# Tuning an antibody against a TNT-related toxin protein

The starting design is an antibody Fv whose heavy chain makes most of the contact with the target, a glycohydrolase toxin TNT-related protein from Actinomycetes.

Target: DASAWLQKLGVPREYRKEALQSFQPGTVSLEVAGSAQYGLRFFGGGSEALGRYITPNLPATRSDLALPSVNTMERLAQFRITEGSEYISGRVGPNFGYPGGGIQYYVPDPNVLVRVE

Starting design: VH: QVQLVQSGAEVAKPGTSVKLSCKASGYNFTNYNMQWVKQRPGQGLEWIGTIDPFDGRTGYAQKFQGKATLTADKSSKTVYMHLSSLASEDSAVYYCARRIDDEYREPDYWGQGTSVTVSS VL: DIVMTQSHLSMSTSLGDPVSITCKASQDIYKYLAWYQQKPGQSPRRLIYSASYRDIGVPDRFTGSGAGTDFTFTISSVQAEDLAVYYCQQQFDEPSTFGGGTKLEIK

Folding the sequences together gives this model.
């Protein structure tokens, strides 16, 4: 199911395994953005504001989000997901030596994200 | 479709200044940083600096601090680069380019370049 | 600043032959490296990002490899249209520095 969702969302075949591995198994769902669907992204250093992984709630730690050290997390951006857009929600899988477990949204099309205050 | 359209060629005298522009279209302007790159005739590429058009934050290579100043106008979706105290070393083509942090394959986008010639 | 070194200013090759261009970073940049092609009178065009991923529309003959400090860009069979200057750029930290470029020539 999740692999079919990634295909529907336009994720190239060679990257679907990596995207699925970014989530804890059995925790993912395909969602549709409402009129007020937001997410947050820590960034800095080697990471830019725009990315395909955003988190709906604070507090969230590097451990919860399994973020690599190149991301300094010194800045925070907020994005609105364009109403009606599909995205994947689930728990962050283990990565970069961190357990994950925080909630993340995977939004593969950057054109449906709008940065907001 | 994404486009970056830069202002026309400039000829300037030493000691004066010039303001170059880069107009963006086809994407959410404030979502992406804009970087600027210098290339002197027959030379390589030099990174000048970057601007986050959402809040106007900038970063510059040390060589260009005090030389280049980047600003952004959200309403016109345009980034500007002001070059001060022009000298012969500032004669170059200047490019704007959209920066993306991307775990996926995404095309990059560059402006067509603006030639600046400093002559006495 | 992270210094990016391309040890060869130019390289000569024959049509149909392989060629490899190297780039060395002054510190660990993990995989945050891009390769650009610039033909005379044109803006640079990114061919490779994250060390090894081809941009959309880039022919399979262009490949990138490496991580850490040592990176390689390879053209498996050089075509006439590949005559250009090739630059690496690190995308790990600001300033996002370029290598000095390597000009590919035939003969």
């Amino acid at each position: 199911d999740a692999s079919a969702w990634l295909q529907k969302l336009g994720v190239p075949r060679e990257y679907r395994k990596e995207a699925l591995q970014s989530f804890q198994p059995g925790t993912v769902s395909l969602e549709v953005a409402g009129s007020a669907q937001y997410g947050l992204r820590f960034f800095g250093g080697g990471s830019e504001a725009l990315g395909r992984y955003i988190t709906p709630n604070l507090p969230a730690t590097r451990s919860d989000l399994a973020l690599p050290s190149v991301n300094t997390m010194e800045r925070l951006a907020q994005f609105r997901i364009t109403e009606g857009s599909e995205y994947i929600s689930g728990r962050v899988g283990p990565n970069f030596g961190y357990p994950g477990g925080g909630i993340q949204y995977y939004v593969p099309d950057p054109n449906v994200l709008v940065r907001v205050e | 479709q994404v486009q970056l359209v830069q202002s026309g060629a400039e000829v300037a005298k030493p000691g004066t200044s010039v303001k170059l522009s880069c107009k963006a279209s086809g994407y959410n302007f404030t979502n992406y940083n804009m970087q600027w790159v210098k290339q002197r005739p027959g030379q390589g590429l030099e990174w000048i600096g970057t601007i986050d058009p959402f809040d106007g934050r900038t970063g510059y290579a040390q060589k260009f601090q005090g030389k280049a100043t980047l600003t952004a106008d959200k309403s016109s979706k345009t980034v500007y680069m002001h070059l001060s105290s022009l000298a012969s070393e500032d004669s170059a083509v200047y490019y704007c380019a959209r920066r993306i942090d991307d775990e996926y394959r995404e095309p990059d986008y560059w402006g067509q370049g603006t030639s600046v010639t400093v002559s006495s | 600043d992270i210094v990016m070194t391309q040890s060869h200013l130019s390289m000569s090759t024959s049509l149909g032959d392989p060629v490899s261009i190297t780039c060395k970073a002054s510190q660990d940049i993990y995989k945050y490296l891009a390769w650009y092609q610039q033909k005379p009178g044109q803006s640079p065009r990114r061919l490779i990002y994250s060390a090894s991923y081809r941009d959309i529309g880039v022919p399979d003959r262009f490949t990138g490899s490496g991580a850490g400090t040592d990176f390689t860009f390879t053209i498996s069979s050089v075509q006439a249209e590949d005559l250009a200057v090739y630059y690496c750029q690190q995308q790990f930290d600001e300033p996002s520095t370029f290598g000095g470029g390597t000009k590919l020539e035939i003969k």

Numbering is sequential along each chain, and every structure and outcome here is computed, not measured.

Heavy CDR-H1 meets target L50 and the backbone of L113 and R115. In CDR-H2, heavy D52 and D55 form salt bridges with target R75, and D52 also reaches R115. CDR-H3 engages target E48, R52 and Y15, while the light chain rests on Y15 and V70.

Each candidate is compared with the baseline, the best design so far.

## Candidate 1

Suppose light F92->Y and light D93->E are present. Does the antibody become a poorer binder?

Prediction: No, a better one, and both swaps enter the baseline. Light Y92 keeps phenylalanine's packing on target V70, adds a hydrogen bond to S69 and pairs backbones with G46. Light E93 only grazes target G46, so the tyrosine is the likelier contributor.

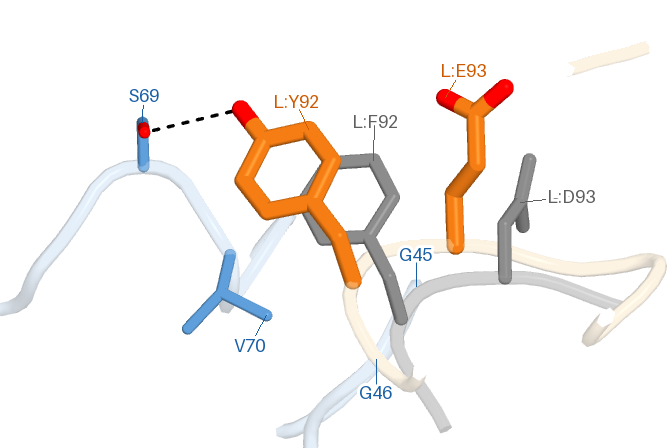
Light F92->Y and D93->E near target G46, S69 and V70, with old side chains gray, new ones orange and target residues blue. Dashes in these pictures mark polar contacts in a single prediction; the text counts only contacts that most of the models share.

## Candidate 2

Do heavy E103->D and light E93->D favor or disfavor binding?

Prediction: They disfavor it, and the baseline stands. Heavy 103 goes from brushing target R52 to forming a salt bridge with it, while light 93 loses its faint touch on target G46. These contacts do not explain the decline.

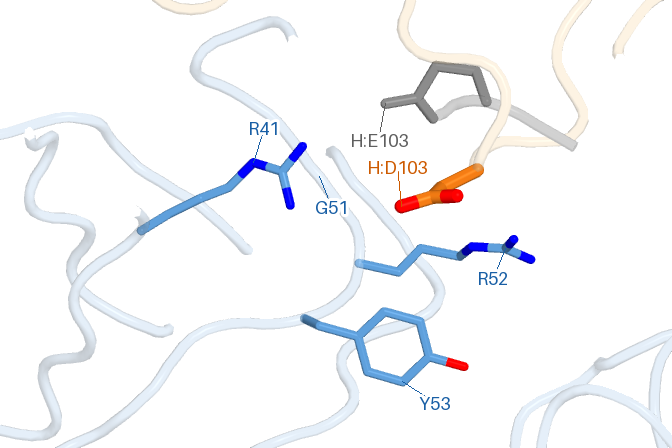
Heavy E103->D near target R41, R52 and Y53, with the old binder overlaid on the new pose.

## Candidate 3

Do heavy T30->E and light Y30->Q bring about stronger binding?

Prediction: No, it roughly matches the baseline, so neither stays. Heavy 30 barely reaches target R115 either way. Light Q30 gains a hydrogen bond to target S69 as light Y92 loses its own, perhaps an even trade.

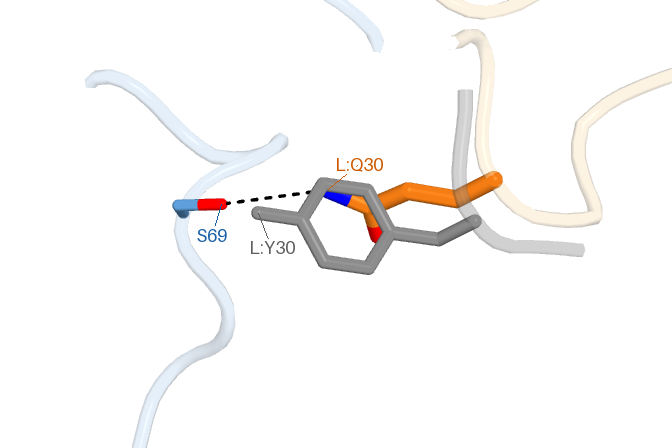
Light Y30->Q beside target S69.

## Candidate 4

What happens to binding with heavy D52->Q and heavy R105->M?

Prediction: It likely drops sharply, and both are discarded. Neutral heavy Q52 replaces the salt bridges to target R75 and R115 with a hydrogen bond to R75. Heavy M105 still packs against target Y15, making the lost charge pairing the main suspect.

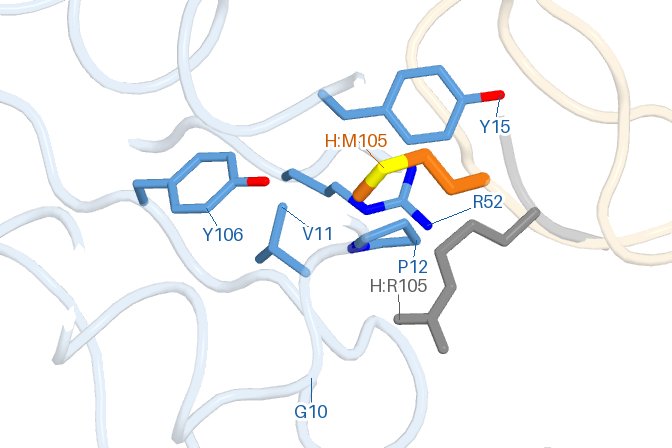
Heavy R105->M near target V11, P12 and Y15.

## Candidate 5

Would heavy F54->W and heavy D101->K disrupt binding?

Prediction: Yes, it weakens, so the baseline holds. Heavy W54 covers target R115, V116 and E117 as phenylalanine does. Heavy K101 leaves target E48 for the backbone of G46, and heavy N33 and R99 also lose contacts with E48, which may account for the cost.

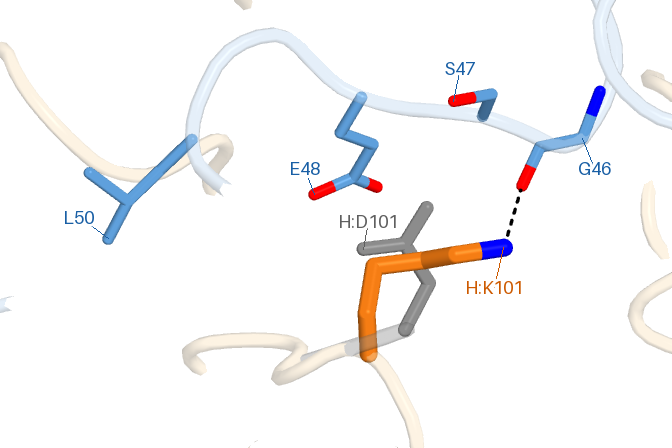
Heavy D101->K near target G46, E48 and L50.

## Candidate 6

What happens when the binder carries heavy Y104->R and light Y32->F?

Prediction: Binding probably deteriorates, and neither is kept. Heavy 104 expands from packing on target R52 to touching L50, G51 and P110 too, while light 32 stays on target V70. Contacts with target E48 and Y15 loosen elsewhere, possibly outweighing that gain.

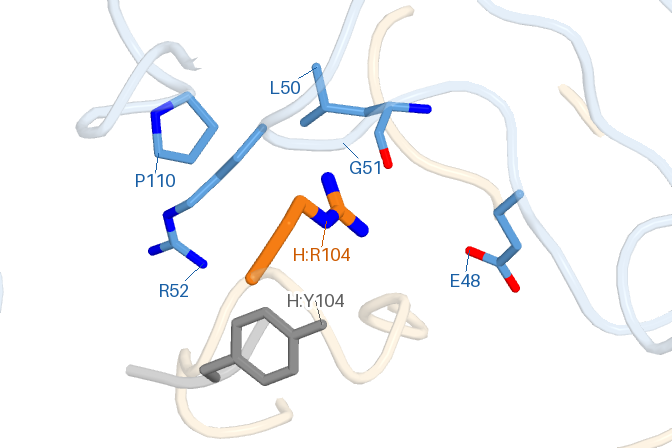
Heavy Y104->R near target L50, R52 and P110, with the old binder overlaid on the new pose.

## Candidate 7

Suppose we make heavy N33->D and heavy R99->K. Is the binder any poorer?

Prediction: No, about as good, and the baseline is unchanged. Heavy K99 preserves arginine's salt bridge to target E48. Heavy D33 replaces a hydrogen bond to E48 with a nearby like charge, which this pairing appears to tolerate.

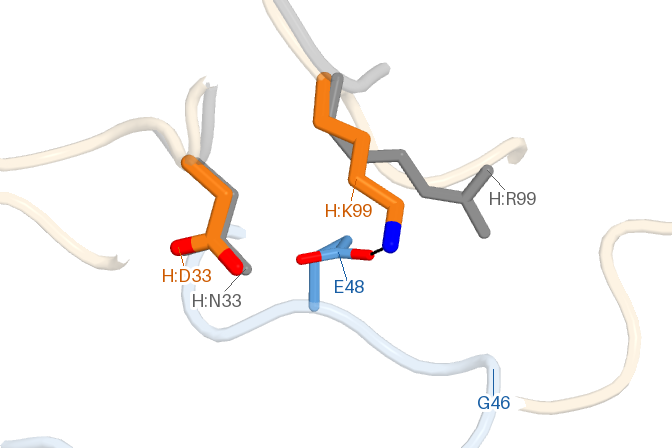
Heavy R99->K and N33->D near target G46 and E48.

## Candidate 8

Do heavy N33->Y and heavy F54->D help or hinder binding?

Prediction: They hinder it greatly and are dropped. The complex has no reliable pose, so new contacts cannot be read. Tyrosine might crowd target E48, and aspartate removes the ring lying on target R115 through E117, but both explanations are guesses.

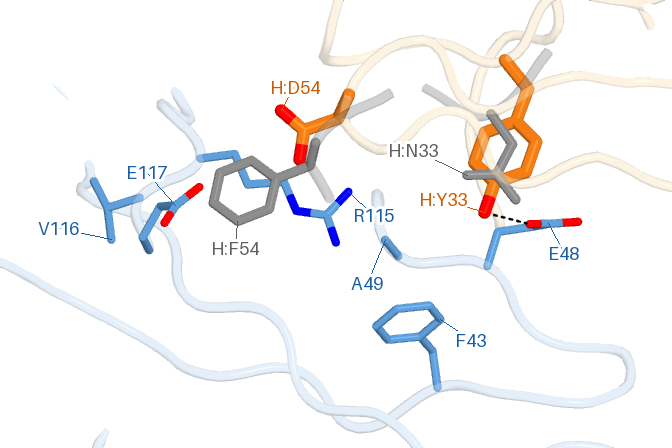
Heavy F54->D and N33->Y with target E48, R115, V116 and E117.

## Candidate 9

Do heavy E103->R and light Y92->H strengthen binding?

Prediction: No, it weakens severely, and the baseline stays. Light H92 loses the hydrogen bonds to target G46 and S69 and only skims V70. Heavy 103 trades a faint touch on target R52 for equally faint ones elsewhere, offering little apparent compensation.

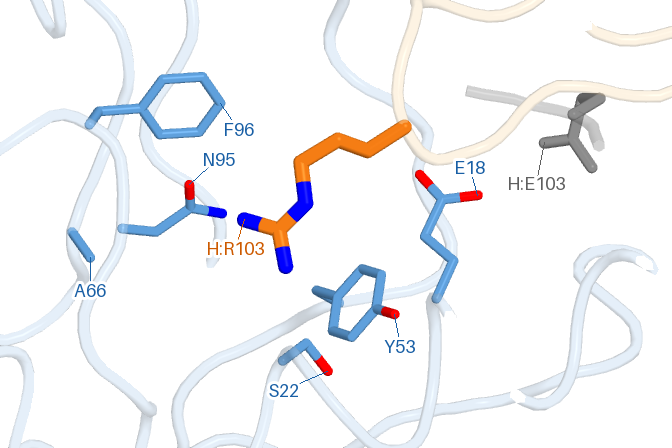
Heavy E103->R near target E18, Y53 and F96, with the old binder overlaid on the new pose.

## Candidate 10

How does binding change with heavy R57->Y and light Q91->K?

Prediction: It likely rises, and both join the baseline. Heavy R57 forms a salt bridge with target E74 but crowds the positive R75. Tyrosine gives up that bridge and packs on R75 without repulsion, plausibly a net gain. Light 91 remains marginal, near target G46 and V70.

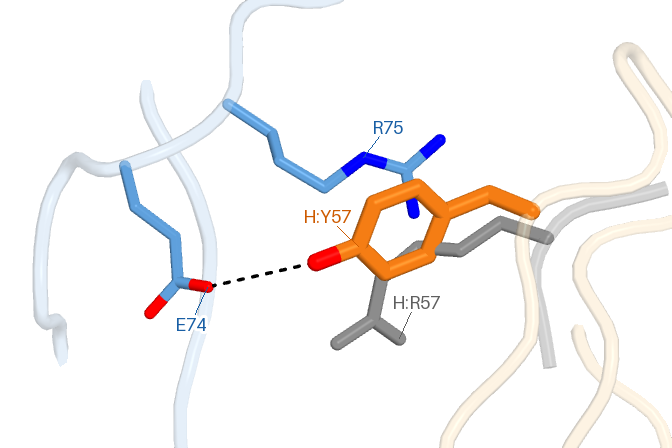
Heavy R57->Y beside target E74 and R75.

## Candidate 11

Would heavy Y32->F and light Y92->S disturb binding?

Prediction: Yes, it suffers, so neither carries forward. Heavy F32 still packs on target L50. Light S92 keeps the backbone bond to target G46 but seems too short to reach S69 and V70. New salt bridges from the heavy chain to target R41 and E18 do not rescue it.

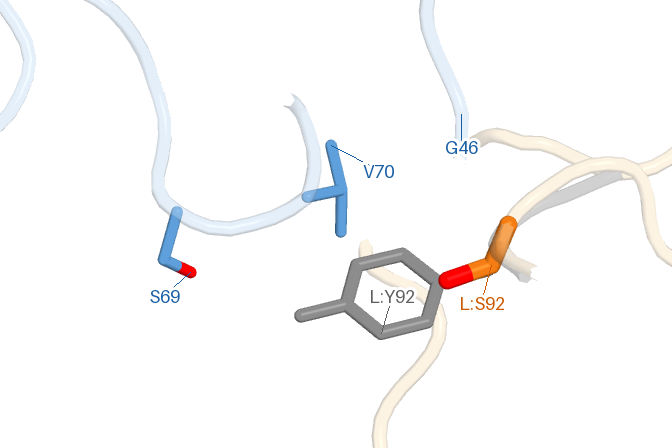
Light Y92->S near target G46, S69 and V70.

## Candidate 12

What follows when the binder carries heavy N31->Y and heavy D101->K?

Prediction: Binding probably deteriorates steeply, and both are rejected. Heavy Y31 adds packing on target L113 but loses the hydrogen bond to the R115 backbone. In this baseline, heavy D101 forms a salt bridge with target R41. Lysine puts a like charge there and again abandons target E48.

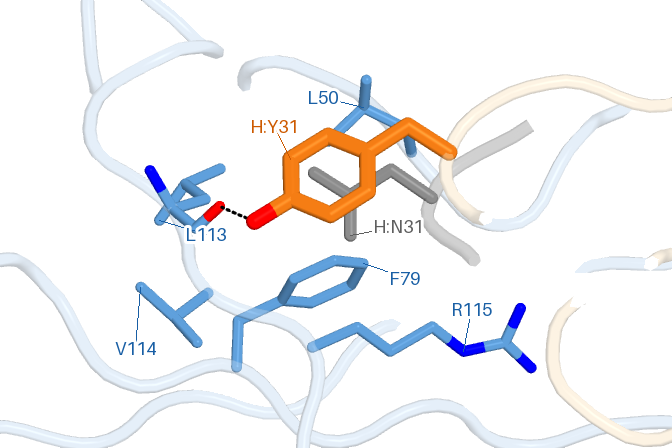
Heavy N31->Y near target L50, L113 and R115.

## Candidate 13

Suppose light Y32->F and light Y92->L are present. Does the binder get worse?

Prediction: Yes, and the baseline remains. Both new side chains still pack on target V70, but light L92 loses contact with S69. Leucine seems to supply tyrosine's hydrophobic bulk without its polar reach, though light F32 may share the blame.

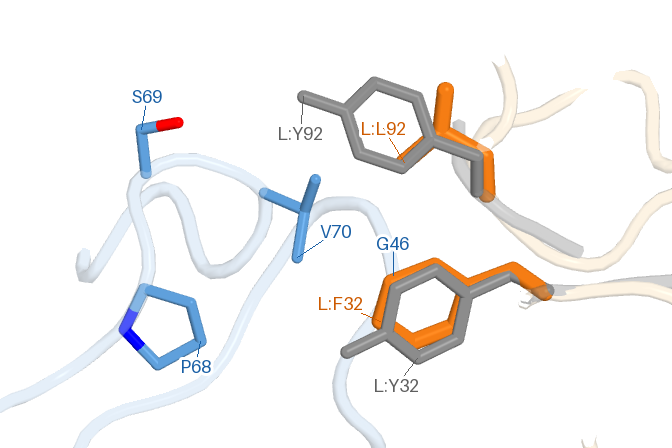
Light Y92->L and Y32->F near target G46, S69 and V70.

## Candidate 14

Do heavy N28->Y and light Y53->R favor or disfavor binding?

Prediction: They favor it, and both enter the baseline. Heavy 28 goes from grazing target L113 to packing on V114. Light 53 moves from target E14 to Y15 and adds a salt bridge with E18, a natural fit for arginine on this acidic helix. Either swap could contribute.

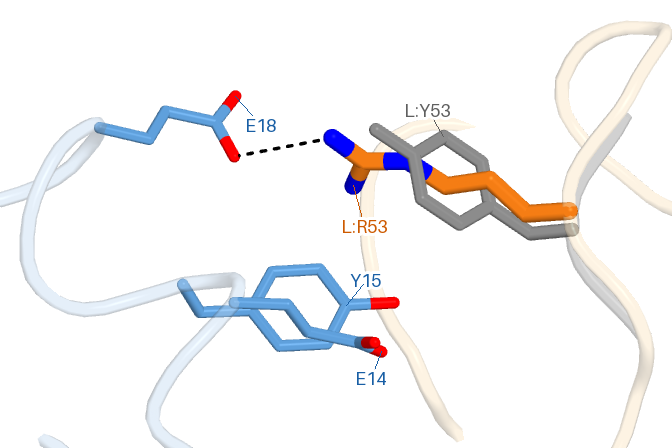
Light Y53->R beside target E14, Y15 and E18.

## What this target wants

Candidate 14 is the best overall, predicted to bind far better than the start. It carries heavy N28->Y and R57->Y, plus light Y53->R, Q91->K, F92->Y and D93->E.

Final design: VH: QVQLVQSGAEVAKPGTSVKLSCKASGYYFTNYNMQWVKQRPGQGLEWIGTIDPFDGYTGYAQKFQGKATLTADKSSKTVYMHLSSLASEDSAVYYCARRIDDEYREPDYWGQGTSVTVSS VL: DIVMTQSHLSMSTSLGDPVSITCKASQDIYKYLAWYQQKPGQSPRRLIYSASRRDIGVPDRFTGSGAGTDFTFTISSVQAEDLAVYYCQQKYEEPSTFGGGTKLEIK

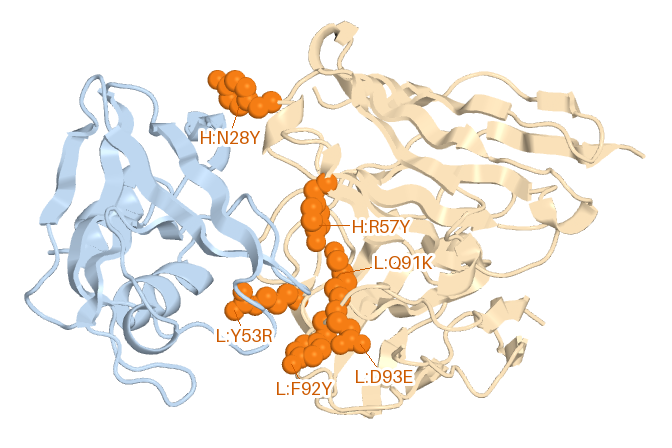
The final complex, with the target pale blue, the binder pale orange and changed side chains as orange spheres.

Because swaps come in pairs, each position's role is an inference. The predictions favor matched charges: aspartates at heavy 52 and 55 facing target R75, with 52 also reaching R115, and another at heavy 101 near R41. They favor a positive residue at heavy 99 for target E48 and arginine at light 53 for E18.

They also favor rings at heavy 28, 54 and 57, against target V114, V116 and R75 respectively. Asparagine suits heavy 31, where it bonds to the target backbone. Tyrosine suits light 92 best among those tried, combining packing on target V70 with a hydrogen bond to S69.

The predictions argue against neutralizing heavy D52, making heavy 101, 103 or 104 positive, or shrinking light Y92. New contacts alone are a poor guide, since several candidates gain some while giving up established ones and are predicted to bind worse.